# A minibinder on the strand face of an Enterobacteriaceae periplasmic protein

The binder covers a face of β-strands on a periplasmic protein from Enterobacteriaceae. Hydrophobic and small polar side chains make up much of this surface, with arginines and aspartates around them. All structures and binding outcomes described here are computed predictions, not experimental measurements.

Target sequence: MKKLMIAITLATVAAAPAHAINAKYREQLERSGCNEMNAGQGCDIHKTKAQNAAEAKKSQNFSKFAGTYSVFLRNGQRIGNKIIVVKPHEVRYNGHLAERPRVVNGVLLFSVQEAQFSITSTHGNELGTWFNDANDTGGTIGR

Starting binder, 79 residues: NKIFRKLWKILDELADAPDDEEEQEKLLERLMAVVKELKNSPNETPDFRSEAKDLIQIVVSVFPEAAKKKFEKLAAKIQ

In silico complex, binder last:
């Protein structure tokens, strides 16, 4: 039933020359949105950028963290009112998609430029923190 | 601040190595070194120490369950 997918998989495995790139392979990387580091390891060079992005989004689930969050300085001053929006398959900061959102062992992690954010979703015990390496600022995240 | 930078780097690397036990063991040793550094830094403010403890708790929570028990004792010593 999925014989074409099996053949495509074998071709990508056989062509996984992480050590060499030719013009055809480079074109496949450009069309797929893959790079030499992720080709064959979560990114399929035989799919479009949109298809690879859609599949990556399907594998992520942030539903446990859904809602809006505010950002505070270490002194408790609110600097971002409801600025973080978490939906089942995306995280936004100030209306823009956050970078590298993922959940590891009940912790939601994401970045915005040099700022890093973590939110735990433990039953009744949410602990959110953030740190901006560019200016050595940080604080908490709350609802 | 070097302690926060070290902790966030450990957290980021740990999140990228969910099934790599050897890397997780190296990250565990690095976390233990940071905990000791925090304990030996008597001039830090109470707010800094509280914030560092919260972040250490988050980092520990990302480790596998077996490793969490080992680290909970260390985290308690600096709390």
């Amino acid at each position: 039933m999925k014989k074409l997918m099996i053949a495509i998989t074998l071709a990508t495995v056989a062509a996984a020359p992480a050590h060499a790139i030719n013009a055809k392979y480079r074109e496949q990387l450009e069309r797929s949105g893959c790079n030499e580091m992720n080709a064959g390891q979560g990114c399929d060079i035989h799919k479009t950028k949109a298809q690879n992005a859609a599949e990556a989004k399907k594998s992520q689930n942030f539903s446990k963290f859904a809602g809006t969050y505010s950002v505070f300085l270490r002194n408790g001053q609110r600097i971002g009112n409801k600025i973080i929006v978490v939906k089942p398959h995306e995280v936004r900061y100030n209306g823009h998609l956050a970078e590298r959102p993922r959940v590891v062992n009940g912790v939601l992690l994401f970045s915005v430029q040099e700022a890093q954010f973590s939110i735990t979703s433990t039953h009744g015990n949410e602990l959110g923190t953030w740190f901006n390496d560019a200016n050595d600022t940080g604080g908490t995240i709350g609802r | 601040n070097k302690i926060f930078r070290k902790l966030w780097k450990i957290l980021d690397e740990l999140a990228d190595a969910p099934d790599d036990e050897e890397e997780q063991e190296k990250l565990l040793e690095r976390l233990m070194a940071v905990v000791k550094e925090l304990k030996n830094s008597p001039n830090e403010t109470p707010d800094f120490r509280s914030e560092a403890k919260d972040l250490i708790q988050i980092v520990v929570s990302v480790f596998p369950e077996a490793a969490k028990k080992k680290f909970e004792k260390l985290a308690a010593k600096i709390q």

Binder helix 1 sets F4, W8 and L11 against the strands and forms salt bridges with target R100, R102 and D133. Helix 3 pairs E51 with target R74 and adds hydrophobic contacts through I58 and V62.

Changes are always in the binder, and each mutant is compared with the parent, the best design up to that point.

## Helices 1 and 3 across the strands

The first mutant combines D54I and V62A. D54 has no lasting target contact, while V62 rests on target V104 and V107 and hydrogen-bonds through its backbone to N105. The pair is favored by the calculation, and this mutant becomes the parent. I54 now lies on target T129, and A62 keeps V107 and N105. Elsewhere, binder A15 reaches target V104, D47 meets target R74 and E51 bonds to the backbone of target G139, though W8 leaves T129. Covering the threonine with a nonpolar group may help, as may a closer fit of the helix.

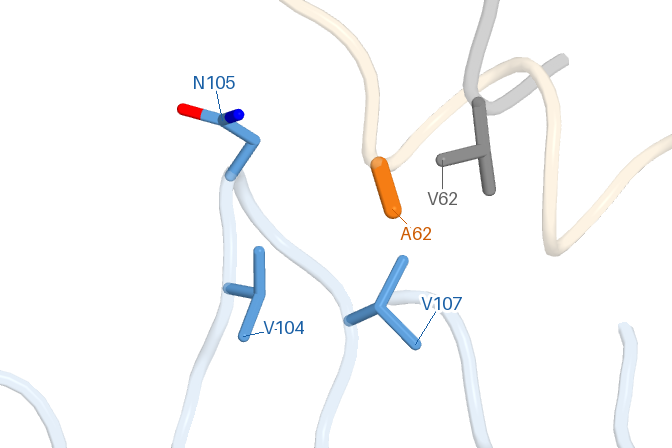
V62A, with the old side chain in gray, the new one in orange, and target V104, N105 and V107 in blue. The close-ups each come from a single predicted structure, whose polar contacts are dashed; the discussion ignores those that don't recur across predictions.

W8L replaces a ring that spans target Q116, F117, S118 and F131, and D47E lengthens an acid beside target R74. Together they are expected to hurt. L8 retains only Q116 and F131, and E47 just grazes R74. Leucine probably covers too little of the strands, although D47E may contribute.

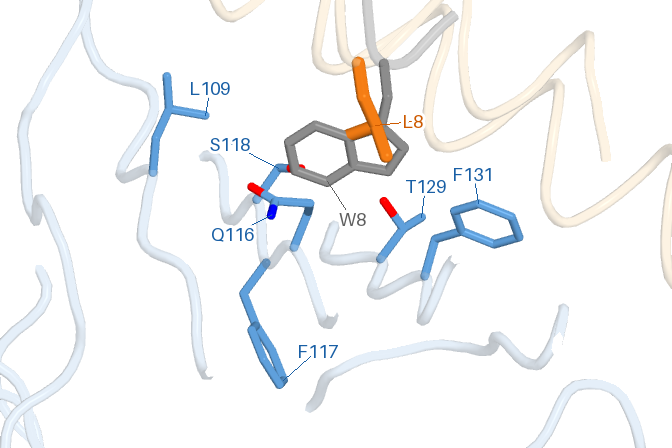
W8L beside target Q116, F117, S118 and F131.

## Around target R74

E51 forms a salt bridge with target R74 and bonds to the G139 backbone, while A62 touches target V107 and N105. Changing them with E51S and A62M makes little difference to the calculation, so the parent stays. S51 still touches R74 but loses both polar bonds. M62 adds target V104, binder W8 and L55 gain target T129, and D47 gains target N75. The extra packing may offset the loss.

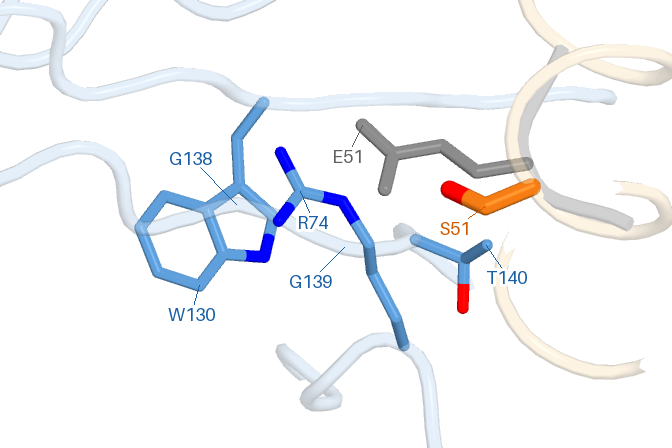
E51S near target R74 and G139.

D47L and E51I make two acids that contact target R74 hydrophobic. This mutant is strongly disfavored by the calculation and cannot be placed reliably on the target. Removing both negative charges near the arginine is a plausible cause.

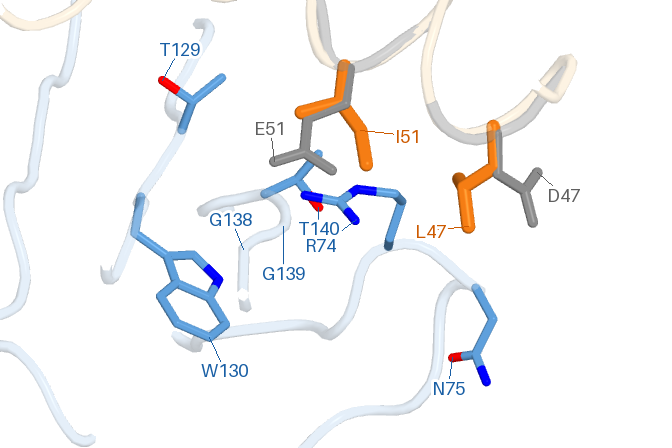
E51I and D47L laid onto the parent's pose, near target R74, N75 and G139.

D16K reverses a charge that pairs with target R100, and it comes with D47E at the contact with target R74. The combination is expected neither to help nor to hurt, and is not kept. K16 finds no regular partner, while E47 stays on R74. The salt bridge from position 16 thus seems dispensable, and the tolerance of D47E here points to W8L as the earlier problem.

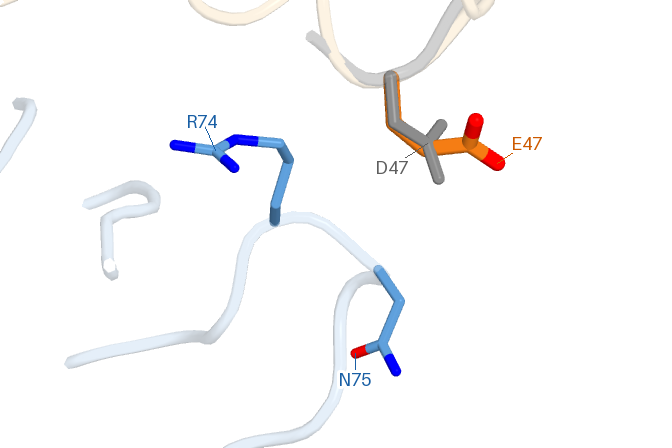
D47E beside target R74 and N75.

Next, E51D shortens the acid that reaches target R74 and G139, and L55I reshapes a residue that brushes target S118 and T129. These conservative changes are expected to hurt badly. No dependable binding geometry emerges. Aspartate may fall short of its partners, or the β-branched isoleucine may disturb the seating of helix 3.

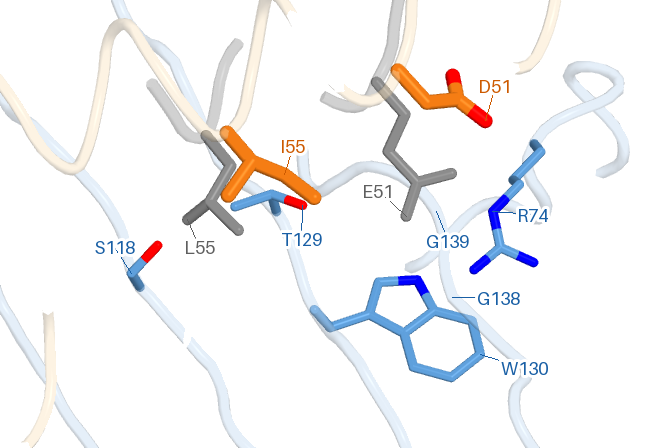
E51D and L55I with target R74, S118, T129 and G139.

## The patch around target V107, L109 and L127

F4Y adds a hydroxyl to the ring against target R74 and F131. With it, I58F enlarges a residue nestled among target V107, S118, T120, L127, G128 and T129. The calculation strongly disfavors the mutant and leaves its placement uncertain. The closely surrounded position 58 likely lacks room for a ring, but F4Y is not tested separately.

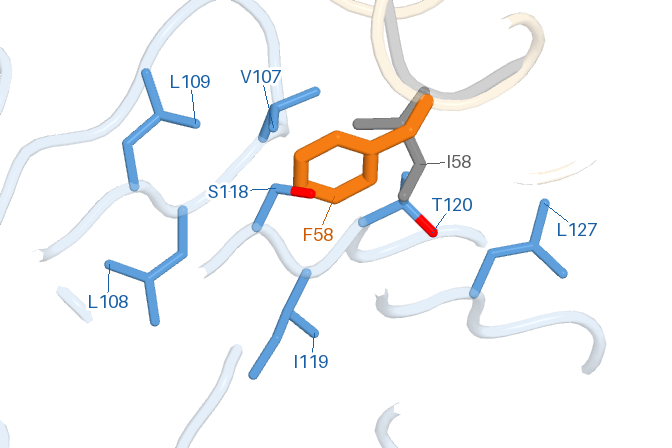
I58F laid onto the parent's pose, among target V107, S118, T120 and L127.

L11 sits on target L109, and I54 on target T129. Replacing them through L11M and I54E is expected to hurt greatly, and the model settles on no clear arrangement. Glutamate puts a charge at a nonpolar contact, which may be costly. The starting design docks with aspartate there, however, so the longer acid or the flexible methionine could matter too.

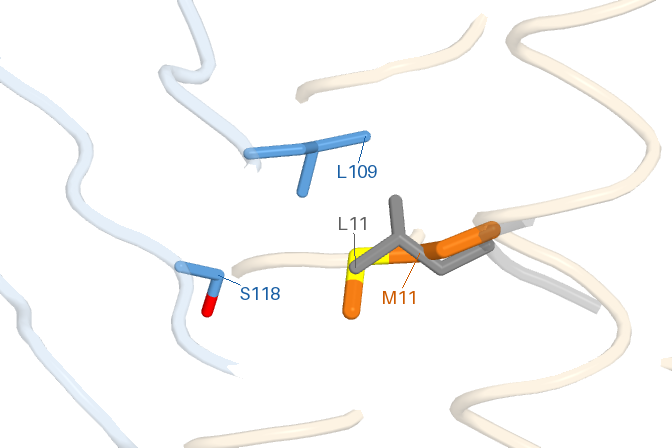
L11M next to target L109 and S118.

F48Y alters a ring at the fringe of target R74, and Q57K alters a neighbor of target L127. The calculation is indifferent, and the parent is retained. Y48 lies more fully against R74, and K57 keeps L127, probably through its aliphatic stem. Binder N1 gains target R74, F131 and N132, while R5 loses its salt bridge to target D133 and I58 loses target T129. These shifts may cancel.

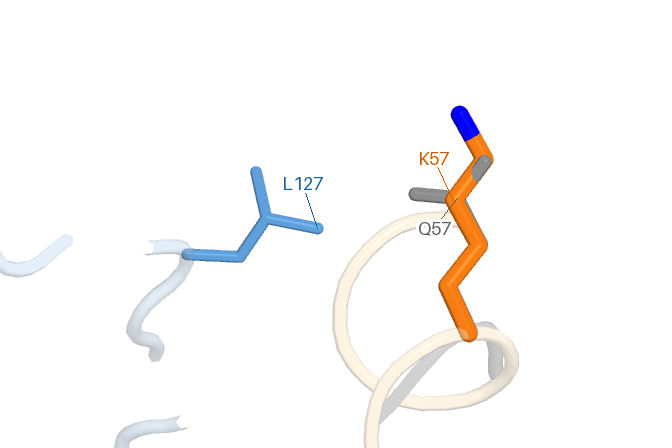
Q57K beside target L127.

L11H and A62K bring polar side chains to positions facing target L109 and target V107 and N105, respectively. The result is heavily disfavored by the calculation, with no trustworthy docking. Histidine and lysine may both be poor partners for this largely hydrophobic patch.

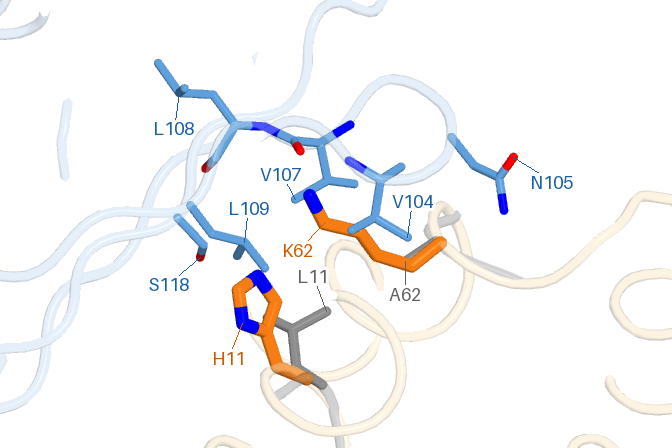
A62K and L11H laid onto the parent's pose, near target N105, V107 and L109.

A15L enlarges the residue touching target V104, while A62E puts an acid at the contact with target V107 and N105. The two are expected to hurt severely, and the bound position is unresolved. Leucine may crowd V104. Since methionine is accommodated at position 62, any trouble from glutamate more likely reflects charge than length.

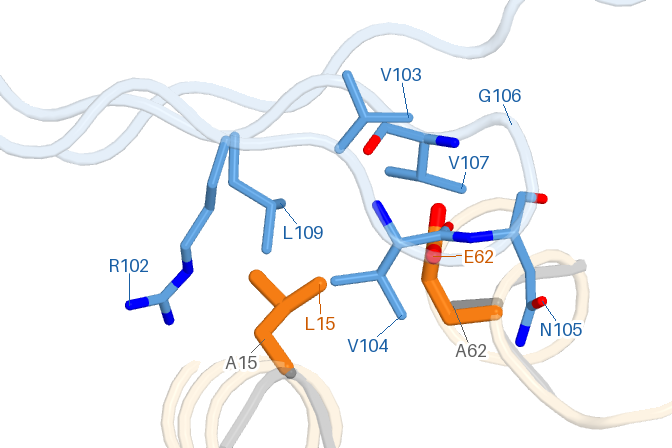
A15L and A62E laid onto the parent's pose, near target V104, N105 and V107.

## The loops and strands near target R74, D136 and G139

D19G, in a loop, and S50R, on helix 3, change residues that make no consistent contact with the target. The calculation treats them as roughly neutral, and neither is carried forward. G19 stays clear of the target. R50 hydrogen-bonds to the backbone of target R74, a gain perhaps offset by bringing like charges together.

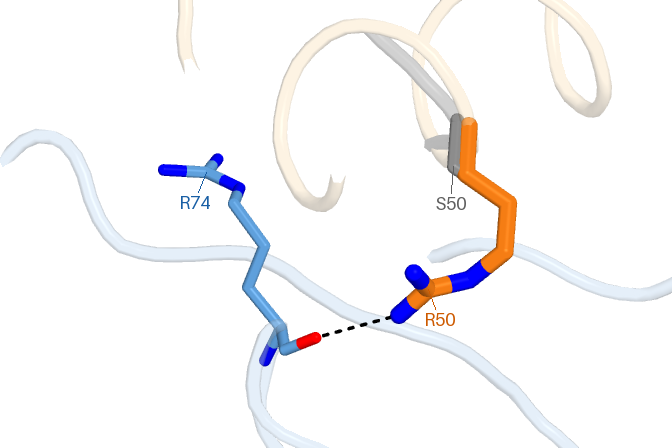
S50R beside target R74.

L14Y and E51Y introduce tyrosines where L14 skims target V104 and E51 bonds to target R74 and G139. The calculation disfavors this mutant by a wide margin. Yet Y14 rests on V104, and Y51 contacts target R74, T129, G138 and G139, with hydrogen bonds to the W130 and G139 backbones. The salt bridge is gone and binder D47 leaves R74, but the E51S mutant also lacks that bridge. The contacts alone do not explain the drop, and strain from the bulky rings is one possibility.

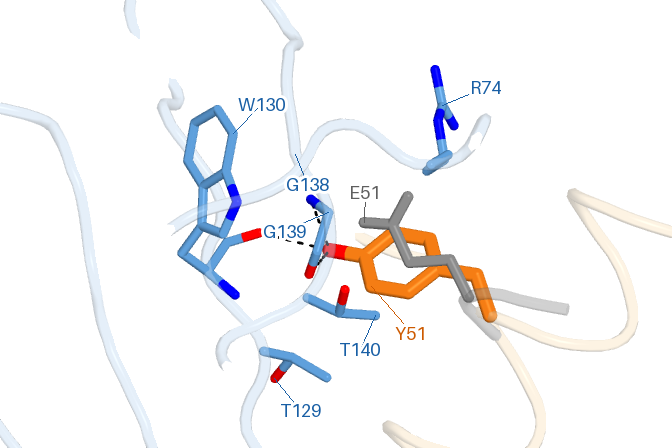
E51Y among target R74, T129, W130 and G139.

N1S changes the residue whose backbone bonds to target D136, and F71Y changes a helix 4 residue outside the interface. This mutant is favored by the calculation and takes over as the parent. S1 makes the same backbone bond and Y71 remains off the target, so the contacts offer no explanation.

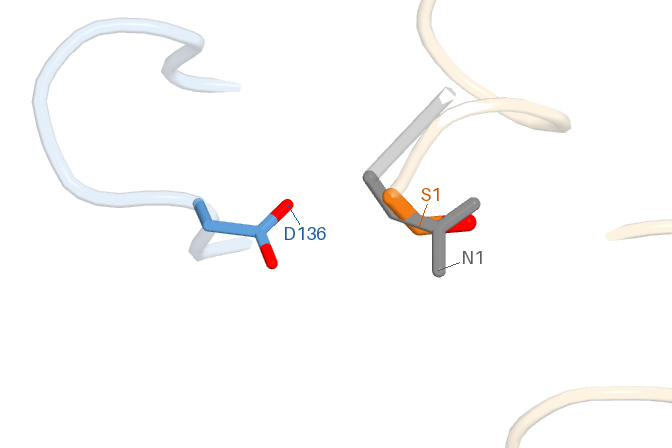
N1S beside target D136.

F4W enlarges the ring on target R74 and F131, while I54L moves the branch point of the residue on target T129. The pair is expected to hurt considerably. W4 keeps only F131, and L54 touches target L127 as well as T129. Binder D47 loses R74, and E51 loses both its packing and its hydrogen bond with target G139. Either change may nudge helix 3 away from this side of the site.

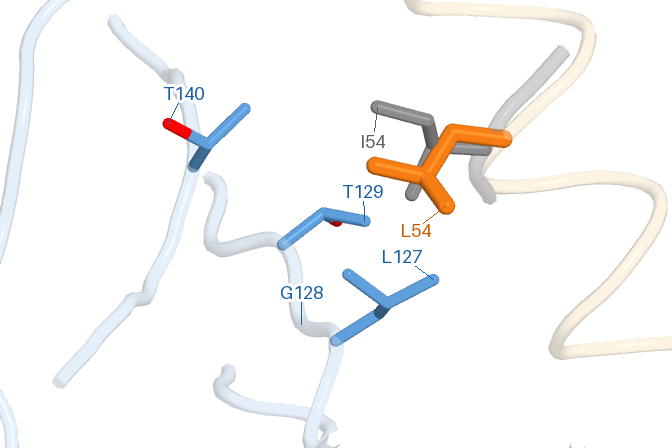
I54L with target L127 and T129.

## The edge from target R100 to N105

D12L removes an acid that forms salt bridges with target R100 and R102. It comes with P18E, at a loop position that does not engage the target. The changes are expected to help, and both pass into the parent. L12 lies against target Q116 and E18 stays free, while binder R5 gains a salt bridge to target D136 and W8 regains target T129. Packing one helical turn from W8 may be worth more than the lost ion pairs, though P18E could also act through loop shape or overall charge.

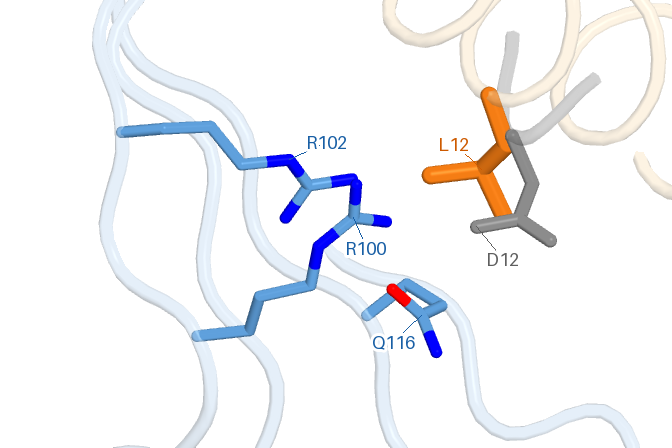
D12L near target R100, R102 and Q116.

F48L takes away a ring that touches target R74, and A62Y adds one where the parent has only a backbone bond to target N105. The mutant is sharply disfavored by the calculation, which finds no convincing way to seat it. Tyrosine may be too bulky where flexible methionine fits, or F48 may be needed to support helix 3.

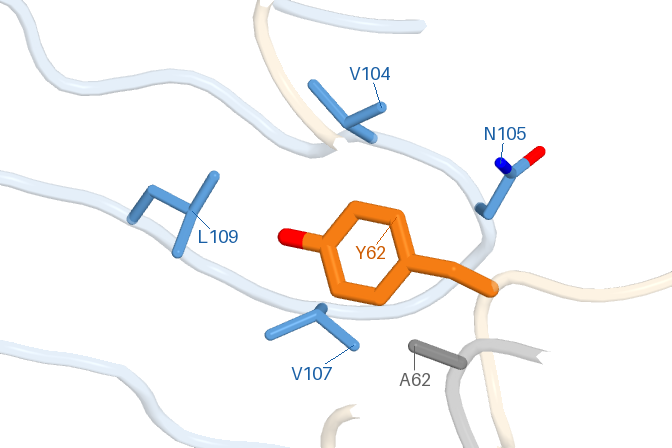
A62Y near target V104, N105 and V107.

## The whole interface

The best design carries N1S, D12L, P18E, D54I, V62A and F71Y. It is strongly favored by the calculation over the start, and its interface is predicted with confidence.

Final sequence: SKIFRKLWKILLELADAEDDEEEQEKLLERLMAVVKELKNSPNETPDFRSEAKILIQIVVSAFPEAAKKKYEKLAAKIQ

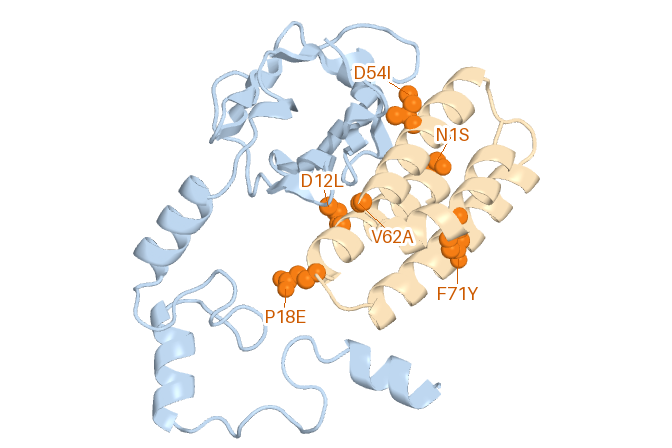
The final complex, with the target in pale blue, the binder in pale orange and the side chains that differ from the start as orange spheres.

Because the changes come in pairs, preferences at single positions are inferences. On binder helix 1, the predictions favor phenylalanine at 4 against target R74 and F131, a broad tryptophan at 8 across the strands, and leucines at 11 and 12 against target L109 and Q116. R5 complements target D133 and D136, whereas salt bridges to target R100 and R102 appear optional.

On helix 3, they favor isoleucine at 54 over target T129 and at 58 among target V107, S118 and T120. Glutamate at 51 reaches both target R74 and G139, with binder D47 and F48 also against the arginine. Alanine suits position 62, and methionine is tolerated alongside E51S.

The predictions argue against shrinking W8, stripping both acids from around target R74, or placing histidine at 11, glutamate at 54 or a charge at 62. They also disfavor mutants with bulkier residues at 4, 15 or 58, or with tyrosine at 51 or 62. This surface appears to reward a close fit of shape and polarity more than added contact alone.